Editing a nanobody against aspartate 1-decarboxylase

The target was aspartate 1-decarboxylase from Bacteroidota, an enzyme that converts aspartate to beta-alanine.

Target sequence: MKNYIHVLKSKIHRATVTQAELDYFGSITIDKNLMDATDIKPFEKVLITNMRNGARLETYALEGTPGTGEICMNGPSAHLVSPEDEILIMTFAMIPEEMASNHIPKVIFPADRNTRWDVYESQYH

Starting nanobody: EVQLVESGGGLVQPGGSLRLSCAASGFTLRDYIMAWFRQAPGKEREFVAESPLPSNTDYGASVVGRFTMSRDDSKNTVYLQMNSLRAEDTAVYYCAATNILSTSPDFDYWGQGTLVTVSS

Predicted complex (target, then binder):
């Protein structure tokens, strides 16, 4: 029997929320370029933490228009997140524990209202 | 054990400048997000600046254009250059650090703080 563990897969560190829409079903819309840079898939579960107030929530990712920098909180979760808030957006994977030492999470640092980013390059030993 | 020690605070006139330093020990800066926060008496702690990578900095709206954060990895030290200081910049300034791979919005390590007073 294999043991599986949860590991960080993707992290978008300090993305700027551009809009909040209470009248939608619960989700977060994310500029497709940011999703591609971090390998976040449509409908993937994401963990969001808010750097302003410490709020912590889970929702699902939807593709936004590429290049716009869009980060839109949809549905009731918009009560925990306001436009211009800075948030962490994270995904996790379940992997066999013996694969853990080779796992490299994808981490980016957005800038210019999420239209540009720097990549964290982990050194390999 | 991790320690962060701030220095460089003091009394300065409005329009003046100060340079704060934060010496880190117990880890190397390479894998850490370094940040500055401040807290004025009777107010909540306020984000000032963050540097997750040497080439990447982010600033709070109240200080953008006036403050510059930098890193010197060879000295394991970060700096905050504060220009065009105003009375409302009076606060205790804190250095903070967290691992780049942390899943928390909170910073794990905090310095003791250094007082900056802007007064004529």
């Amino acid at each position: 029997m294999k043991n599986y563990i949860h590991v960080l897969k993707s992290k978008i560190h300090r993305a700027t929320v551009t809009q909040a829409e209470l009248d939608y079903f619960g989700s977060i819309t994310i500029d497709k370029n940011l999703m591609d840079a971090t390998d976040i898939k449509p409908f993937e579960k994401v963990l969001i933490t808010n750097m302003r107030n410490g709020a912590r929530l889970e929702t699902y990712a939807l593709e936004g228009t590429p290049g716009t920098g869009e980060i839109c909180m949809n549905g009731p979760s918009a009560h925990l997140v306001s436009p211009e808030d800075e948030i962490l957006i994270m995904t996790f994977a379940m992997i066999p524990e013996e694969m853990a030492s080779n796992h490299i999470p994808k981490v980016i640092f957005p800038a210019d209202r999420n239209t540009r980013w720097d990549v964290y390059e982990s050194q390999y030993h | 054990e991790v320690q962060l020690v701030e220095s460089g605070g003091g009394l300065v006139q409005p329009g003046g400048s100060l340079r704060l330093s934060c010496a880190a020990s117990g880890f190397t800066l390479r894998d850490y997000i370094m940040a500055w926060f401040r807290q004025a008496p009777g107010k909540e702690r306020e984000f000032v600046a963050e540097s997750p990578l040497p080439s990447n900095t982010d600033y709070g709206a109240s200080v953008v254009g006036r403050f510059t954060m930098s890193r010197d990895d060879s000295k394991n030290t970060v700096y905050l250059q504060m220009n065009s200081l105003r009375a409302e910049d009076t606060a205790v300034y804190y250095c903070a650090a967290t691992n780049i791979l942390s899943t928390s919005p909170d910073f794990d390590y905090w310095g003791q703080g250094t007082l900056v007073t802007v007064s004529s």

The site lay mostly on the target's strands, combining the polar Lys11, His13, Arg14 and Asp118 with greasier residues such as Met90, Phe109 and Tyr120. Numbering runs sequentially along each chain, rather than by an antibody scheme. All structures were computed, so every effect on binding is a prediction. Each variant was built on and compared with the reference, the best design up to that point.

Variant 1. Glutamine in place of both Glu50 and Asn56, in the binder's CDR2, was predicted to be very harmful. Glu50 had formed a salt bridge with target Arg14 and a hydrogen bond to His13, while Asn56 had bonded to target Asp118. Losing the charge may have mattered, but no reliable pose emerged and the edits could not be separated.

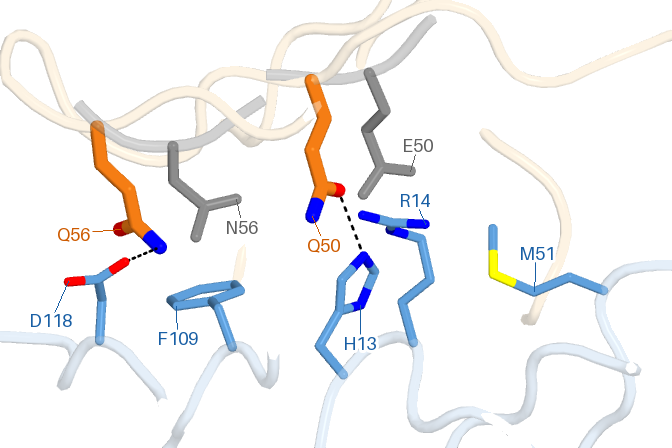
Glutamine at binder positions 50 and 56 near target His13, Arg14 and Asp118, with old side chains gray, new ones orange and target residues blue. Here and below, any dashes link polar atoms that lie close in one sampled model; a bond that most other predictions lack is treated as absent in the text.

Variant 2. Leucine in place of the binder's Pro105, in CDR3, left the modelled interface about as good as before. Leucine kept proline's contacts with target Thr49 and Met51 and reached Gly54 and Leu88, while binder Asp58 stopped packing against target Arg14. The edit was not kept.

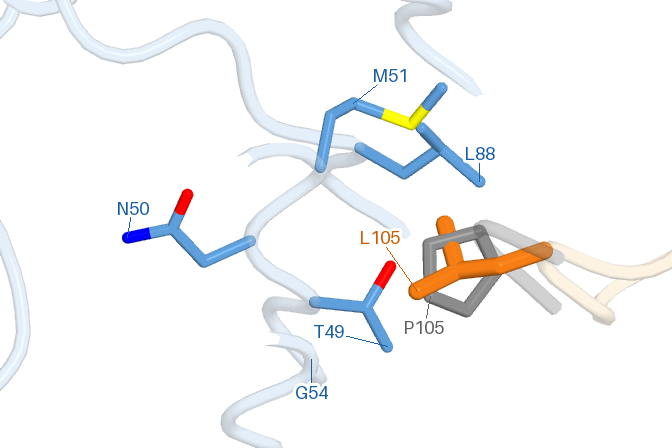
Leucine in place of binder Pro105, with target Thr49, Met51, Gly54 and Leu88.

Variant 3. With tyrosine in place of binder Asn56, the modelled interface deteriorated. The ring lay against target Phe109 and Ala111, and the residue bonded to the Pro110 backbone. However, the hydrogen bond to target Asp118 disappeared, as did binder Asp58's packing on Arg14, and these losses perhaps outweighed the gains.

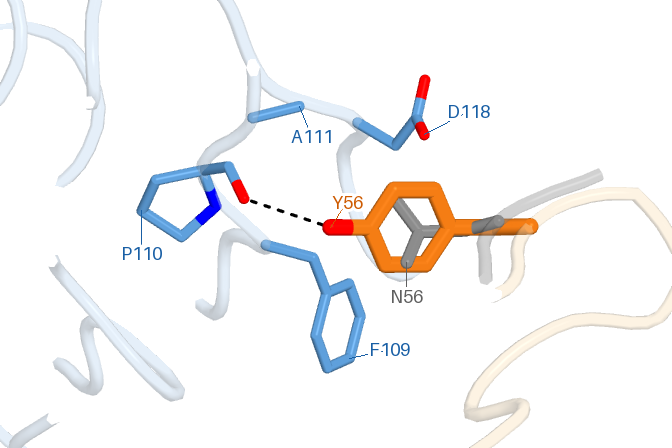
Tyrosine in place of binder Asn56, with target Phe109, Pro110, Ala111 and Asp118.

Variant 4. Phenylalanine in place of Asp58 in CDR2, with threonine in place of Ile100 in CDR3, was predicted to be helpful and gave a new reference. Phenylalanine still rested on target Arg14, giving up a salt bridge but removing a negative charge close to target Glu86. Threonine kept isoleucine's backbone bond to target Lys11 and its packing on Phe109 and Tyr120. Relief of repulsion was a plausible explanation, though neither edit was tested alone.

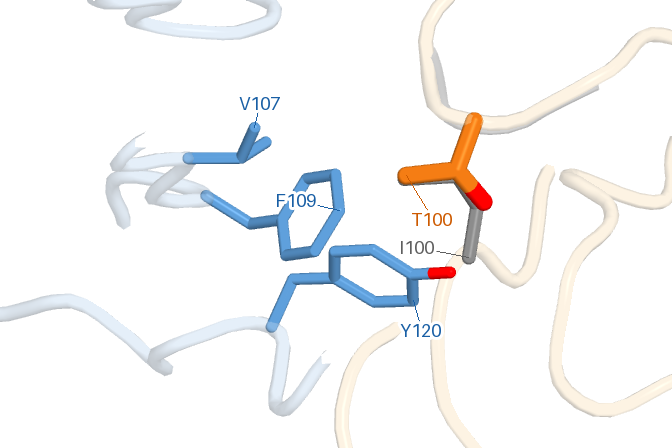
Threonine in place of binder Ile100, with target Val107, Phe109 and Tyr120.

Variant 5. Glycine in place of binder Ser55, in CDR2, was predicted to be harmless, though no better. Serine had only grazed target Asp118, and glycine made no lasting contact, so little seemed to be at stake. Serine stayed.

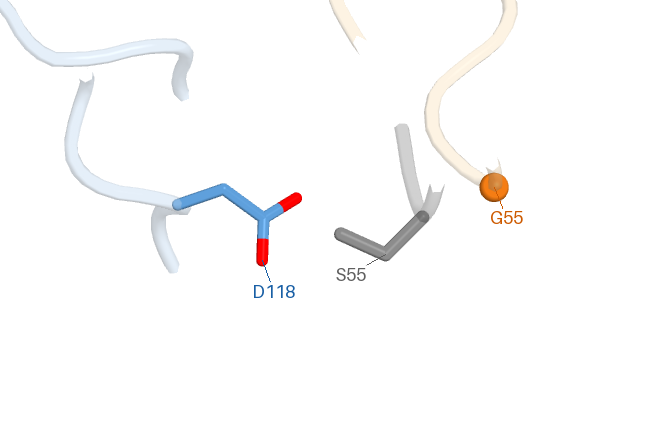
Glycine in place of binder Ser55, with target Asp118.

Variant 6. Glutamate in place of binder Thr100 made the modelled interface deteriorate sharply, leaving no trustworthy pose. Threonine, like isoleucine before it, had sat against target Phe109 and Tyr120. A longer, charged side chain was probably a poor fit beside those rings.

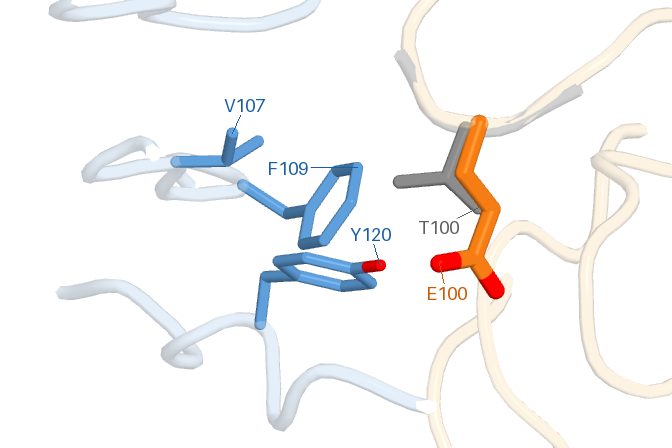
Glutamate in place of binder Thr100, with target Val107, Phe109 and Tyr120.

Variant 7. With isoleucine in place of Leu53 in CDR2 and threonine in place of Ser102 in CDR3, the modelled interface improved, and both edits were carried forward. Isoleucine kept the contact with target Phe109 and added Asp118, while threonine preserved the backbone bond to Lys11. Binder Asn56 gained packing and a bond to the backbone at target Phe109, although binder Ile33 drew away from His13. CDR2 may have settled more snugly, but the credit belonged to the pair.

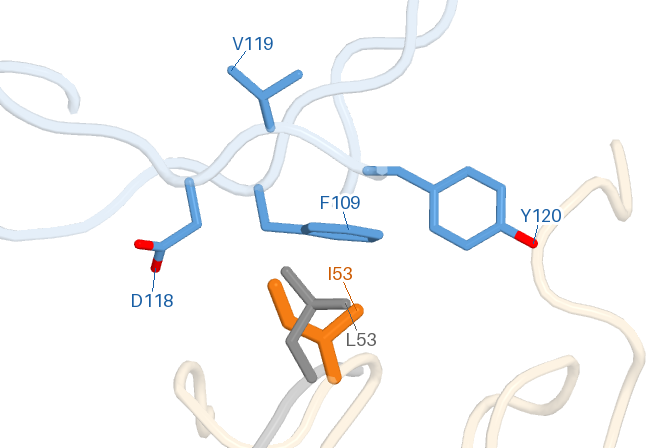
Isoleucine in place of binder Leu53, with target Phe109, Asp118 and Tyr120.

Variant 8. Histidine in place of Arg30 in CDR1, with valine in place of Pro52 in CDR2, was predicted to be strongly harmful. Histidine added a hydrogen bond to the existing contact with target Gln123, and valine still touched Phe109. Binder Asn56 lost its packing on that ring, but the contacts hardly explained so large a drop.

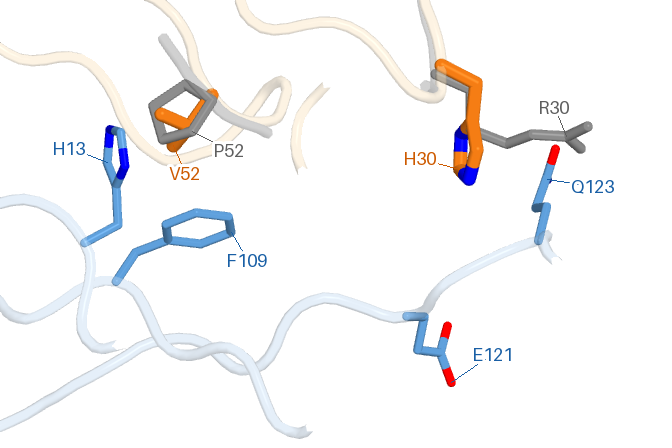
Histidine at binder position 30 and valine at 52, with target His13, Phe109 and Gln123.

Variant 9. The binder took aspartate in place of Phe58 and phenylalanine in place of Pro105, and the modelled interface deteriorated. Aspartate restored both the salt bridge to target Arg14 and the like charge near Glu86. Phenylalanine kept target Met51 but traded Thr49 for Asn50, Ile87 and Leu88, while binder Thr103 gained a backbone bond to target Arg56. The result fitted a cost for aspartate here, though either edit could have been responsible.

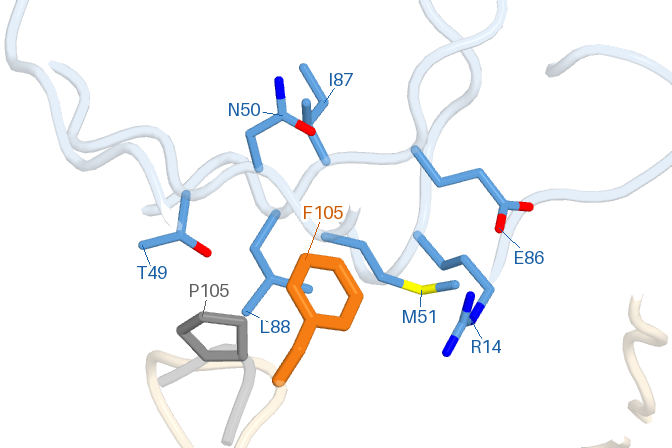
Phenylalanine in place of binder Pro105, with target Thr49, Asn50, Met51, Ile87 and Leu88.

Variant 10. Aspartate in place of Ile33 in CDR1, with asparagine in place of Thr102 in CDR3, was predicted to be very harmful. Position 33 only brushed the target before and after, and asparagine retained the backbone bond to Lys11. Elsewhere, binder Asn56 lost its bond to the target Phe109 backbone, Ile53 moved from target Asp118 to Tyr120, and Phe58 reached target His13. These shifts did not clearly account for the damage.

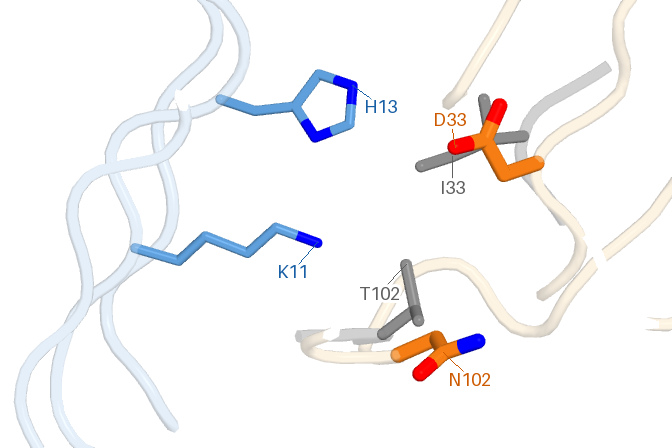
Aspartate at binder position 33 and asparagine at 102, with target Lys11 and His13.

Variant 11. Aspartate in place of binder Asn56 caused a steep deterioration in the modelled interface. Asparagine had bonded to target Asp118 and the Phe109 backbone, and packed on Phe109. Aspartate lost all of this and put a negative charge against Asp118, probably replacing attraction with repulsion.

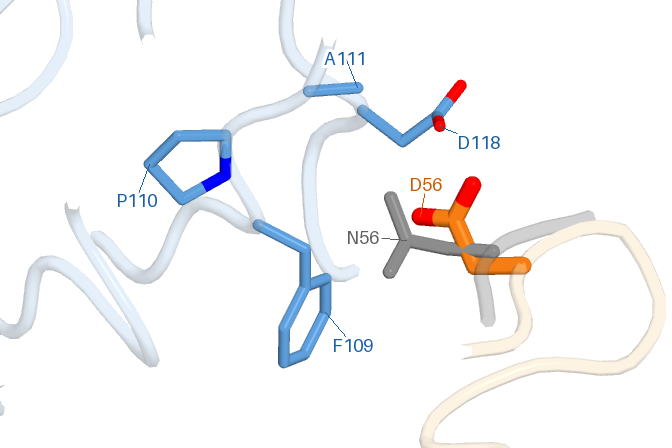
Aspartate in place of binder Asn56, with target Phe109 and Asp118.

Variant 12. Asparagine in place of binder Leu101, in CDR3, was predicted to be harmful. Leucine had touched the target's Pro105 and Tyr120, whereas asparagine kept only the proline. A polar amide seemed a poor cover for this hydrophobic patch.

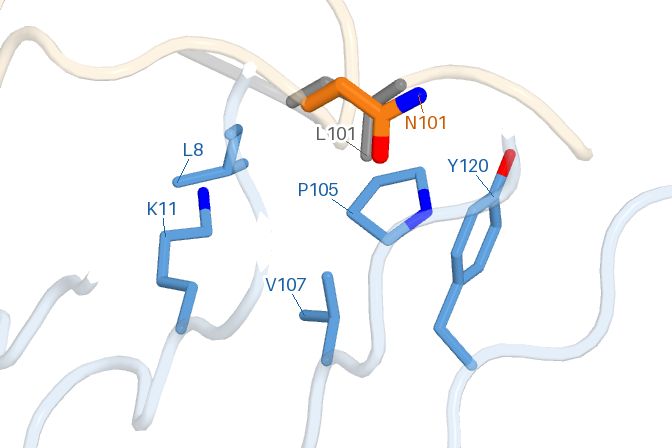
Asparagine in place of binder Leu101, with target Leu8, Pro105 and Tyr120.

Variant 13. Histidine in place of binder Asn56 improved the modelled interface and joined the reference. It packed against target Phe109, Ala111 and Asp118, exchanged the bond to Phe109's backbone for one to Pro110's, and kept the hydrogen bond to Asp118. Binder Ile53 shifted from Asp118 to Tyr120. Histidine apparently offered a ring's packing without sacrificing the bond that tyrosine had lost.

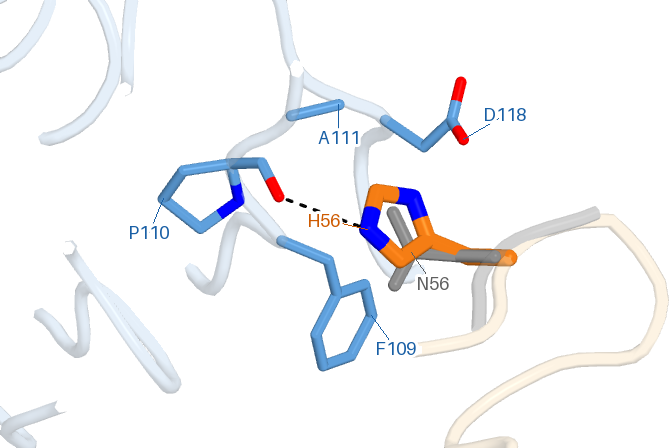
Histidine in place of binder Asn56, with target Phe109, Pro110, Ala111 and Asp118.

Variant 14. With alanine in place of binder Pro52, the modelled interface deteriorated badly. Alanine still touched target Phe109, but binder Ile53 and Phe58 both lost that ring, while Ile33 regained target His13. Proline's rigidity may have held CDR2 around Phe109, which would also fit the earlier valine variant.

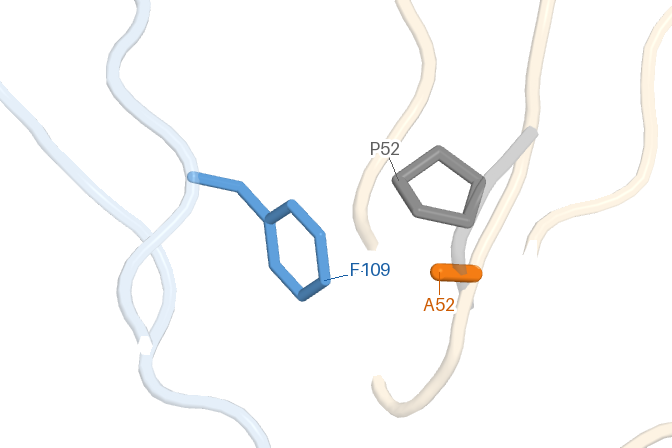
Alanine in place of binder Pro52, with target Phe109.

Variant 15. Tyrosine in place of His56 and arginine in place of Phe58, both in CDR2, were together predicted to be severely harmful. No dependable pose remained. Histidine had bonded to target Asp118, and phenylalanine had covered His13, Arg14, Phe109 and Pro110. Tyrosine had fared poorly here before, and arginine may have been repelled by Arg14.

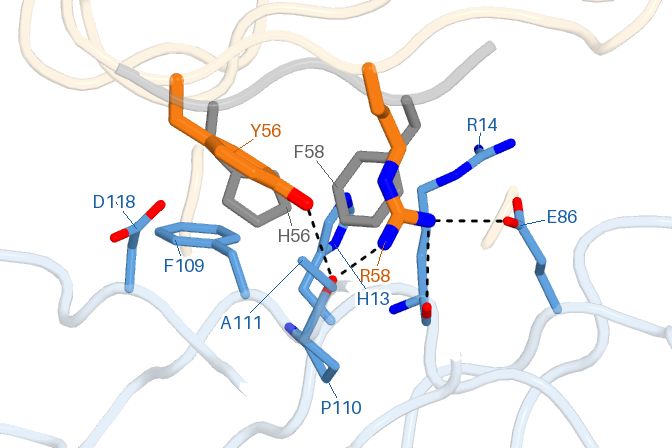
Tyrosine at binder position 56 and arginine at 58, with target Arg14, Phe109 and Asp118.

The best design was variant 13, carrying Ile53, His56, Phe58, Thr100 and Thr102. Its interface was modelled with confidence and was predicted to be far better than the starting one.

Final nanobody: EVQLVESGGGLVQPGGSLRLSCAASGFTLRDYIMAWFRQAPGKEREFVAESPIPSHTFYGASVVGRFTMSRDDSKNTVYLQMNSLRAEDTAVYYCAATNTLTTSPDFDYWGQGTLVTVSS

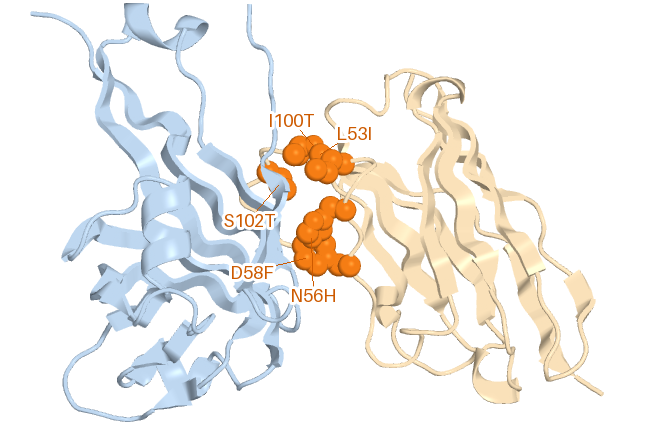
The final complex, with the target pale blue, the binder pale orange and side chains that differ from the start as orange spheres.

The predictions favored a binder that surrounded target Phe109 with CDR2: rigid proline at 52, an aliphatic residue at 53, histidine at 56 to pack while bonding to Asp118, and phenylalanine at 58, although that last choice was never isolated. Binder Glu50 supplied the countercharge for target Arg14. In CDR3, they favored a compact, uncharged residue at 100 and a hydrophobic one at 101 against target Tyr120, with the backbone at 100 and 102 bonding to Lys11. Binder positions 55 and 105 tolerated glycine and leucine respectively. The clearest things to avoid were negative charge at 56 or 100, tyrosine at 56, a polar amide at 101, and removal of the proline at 52.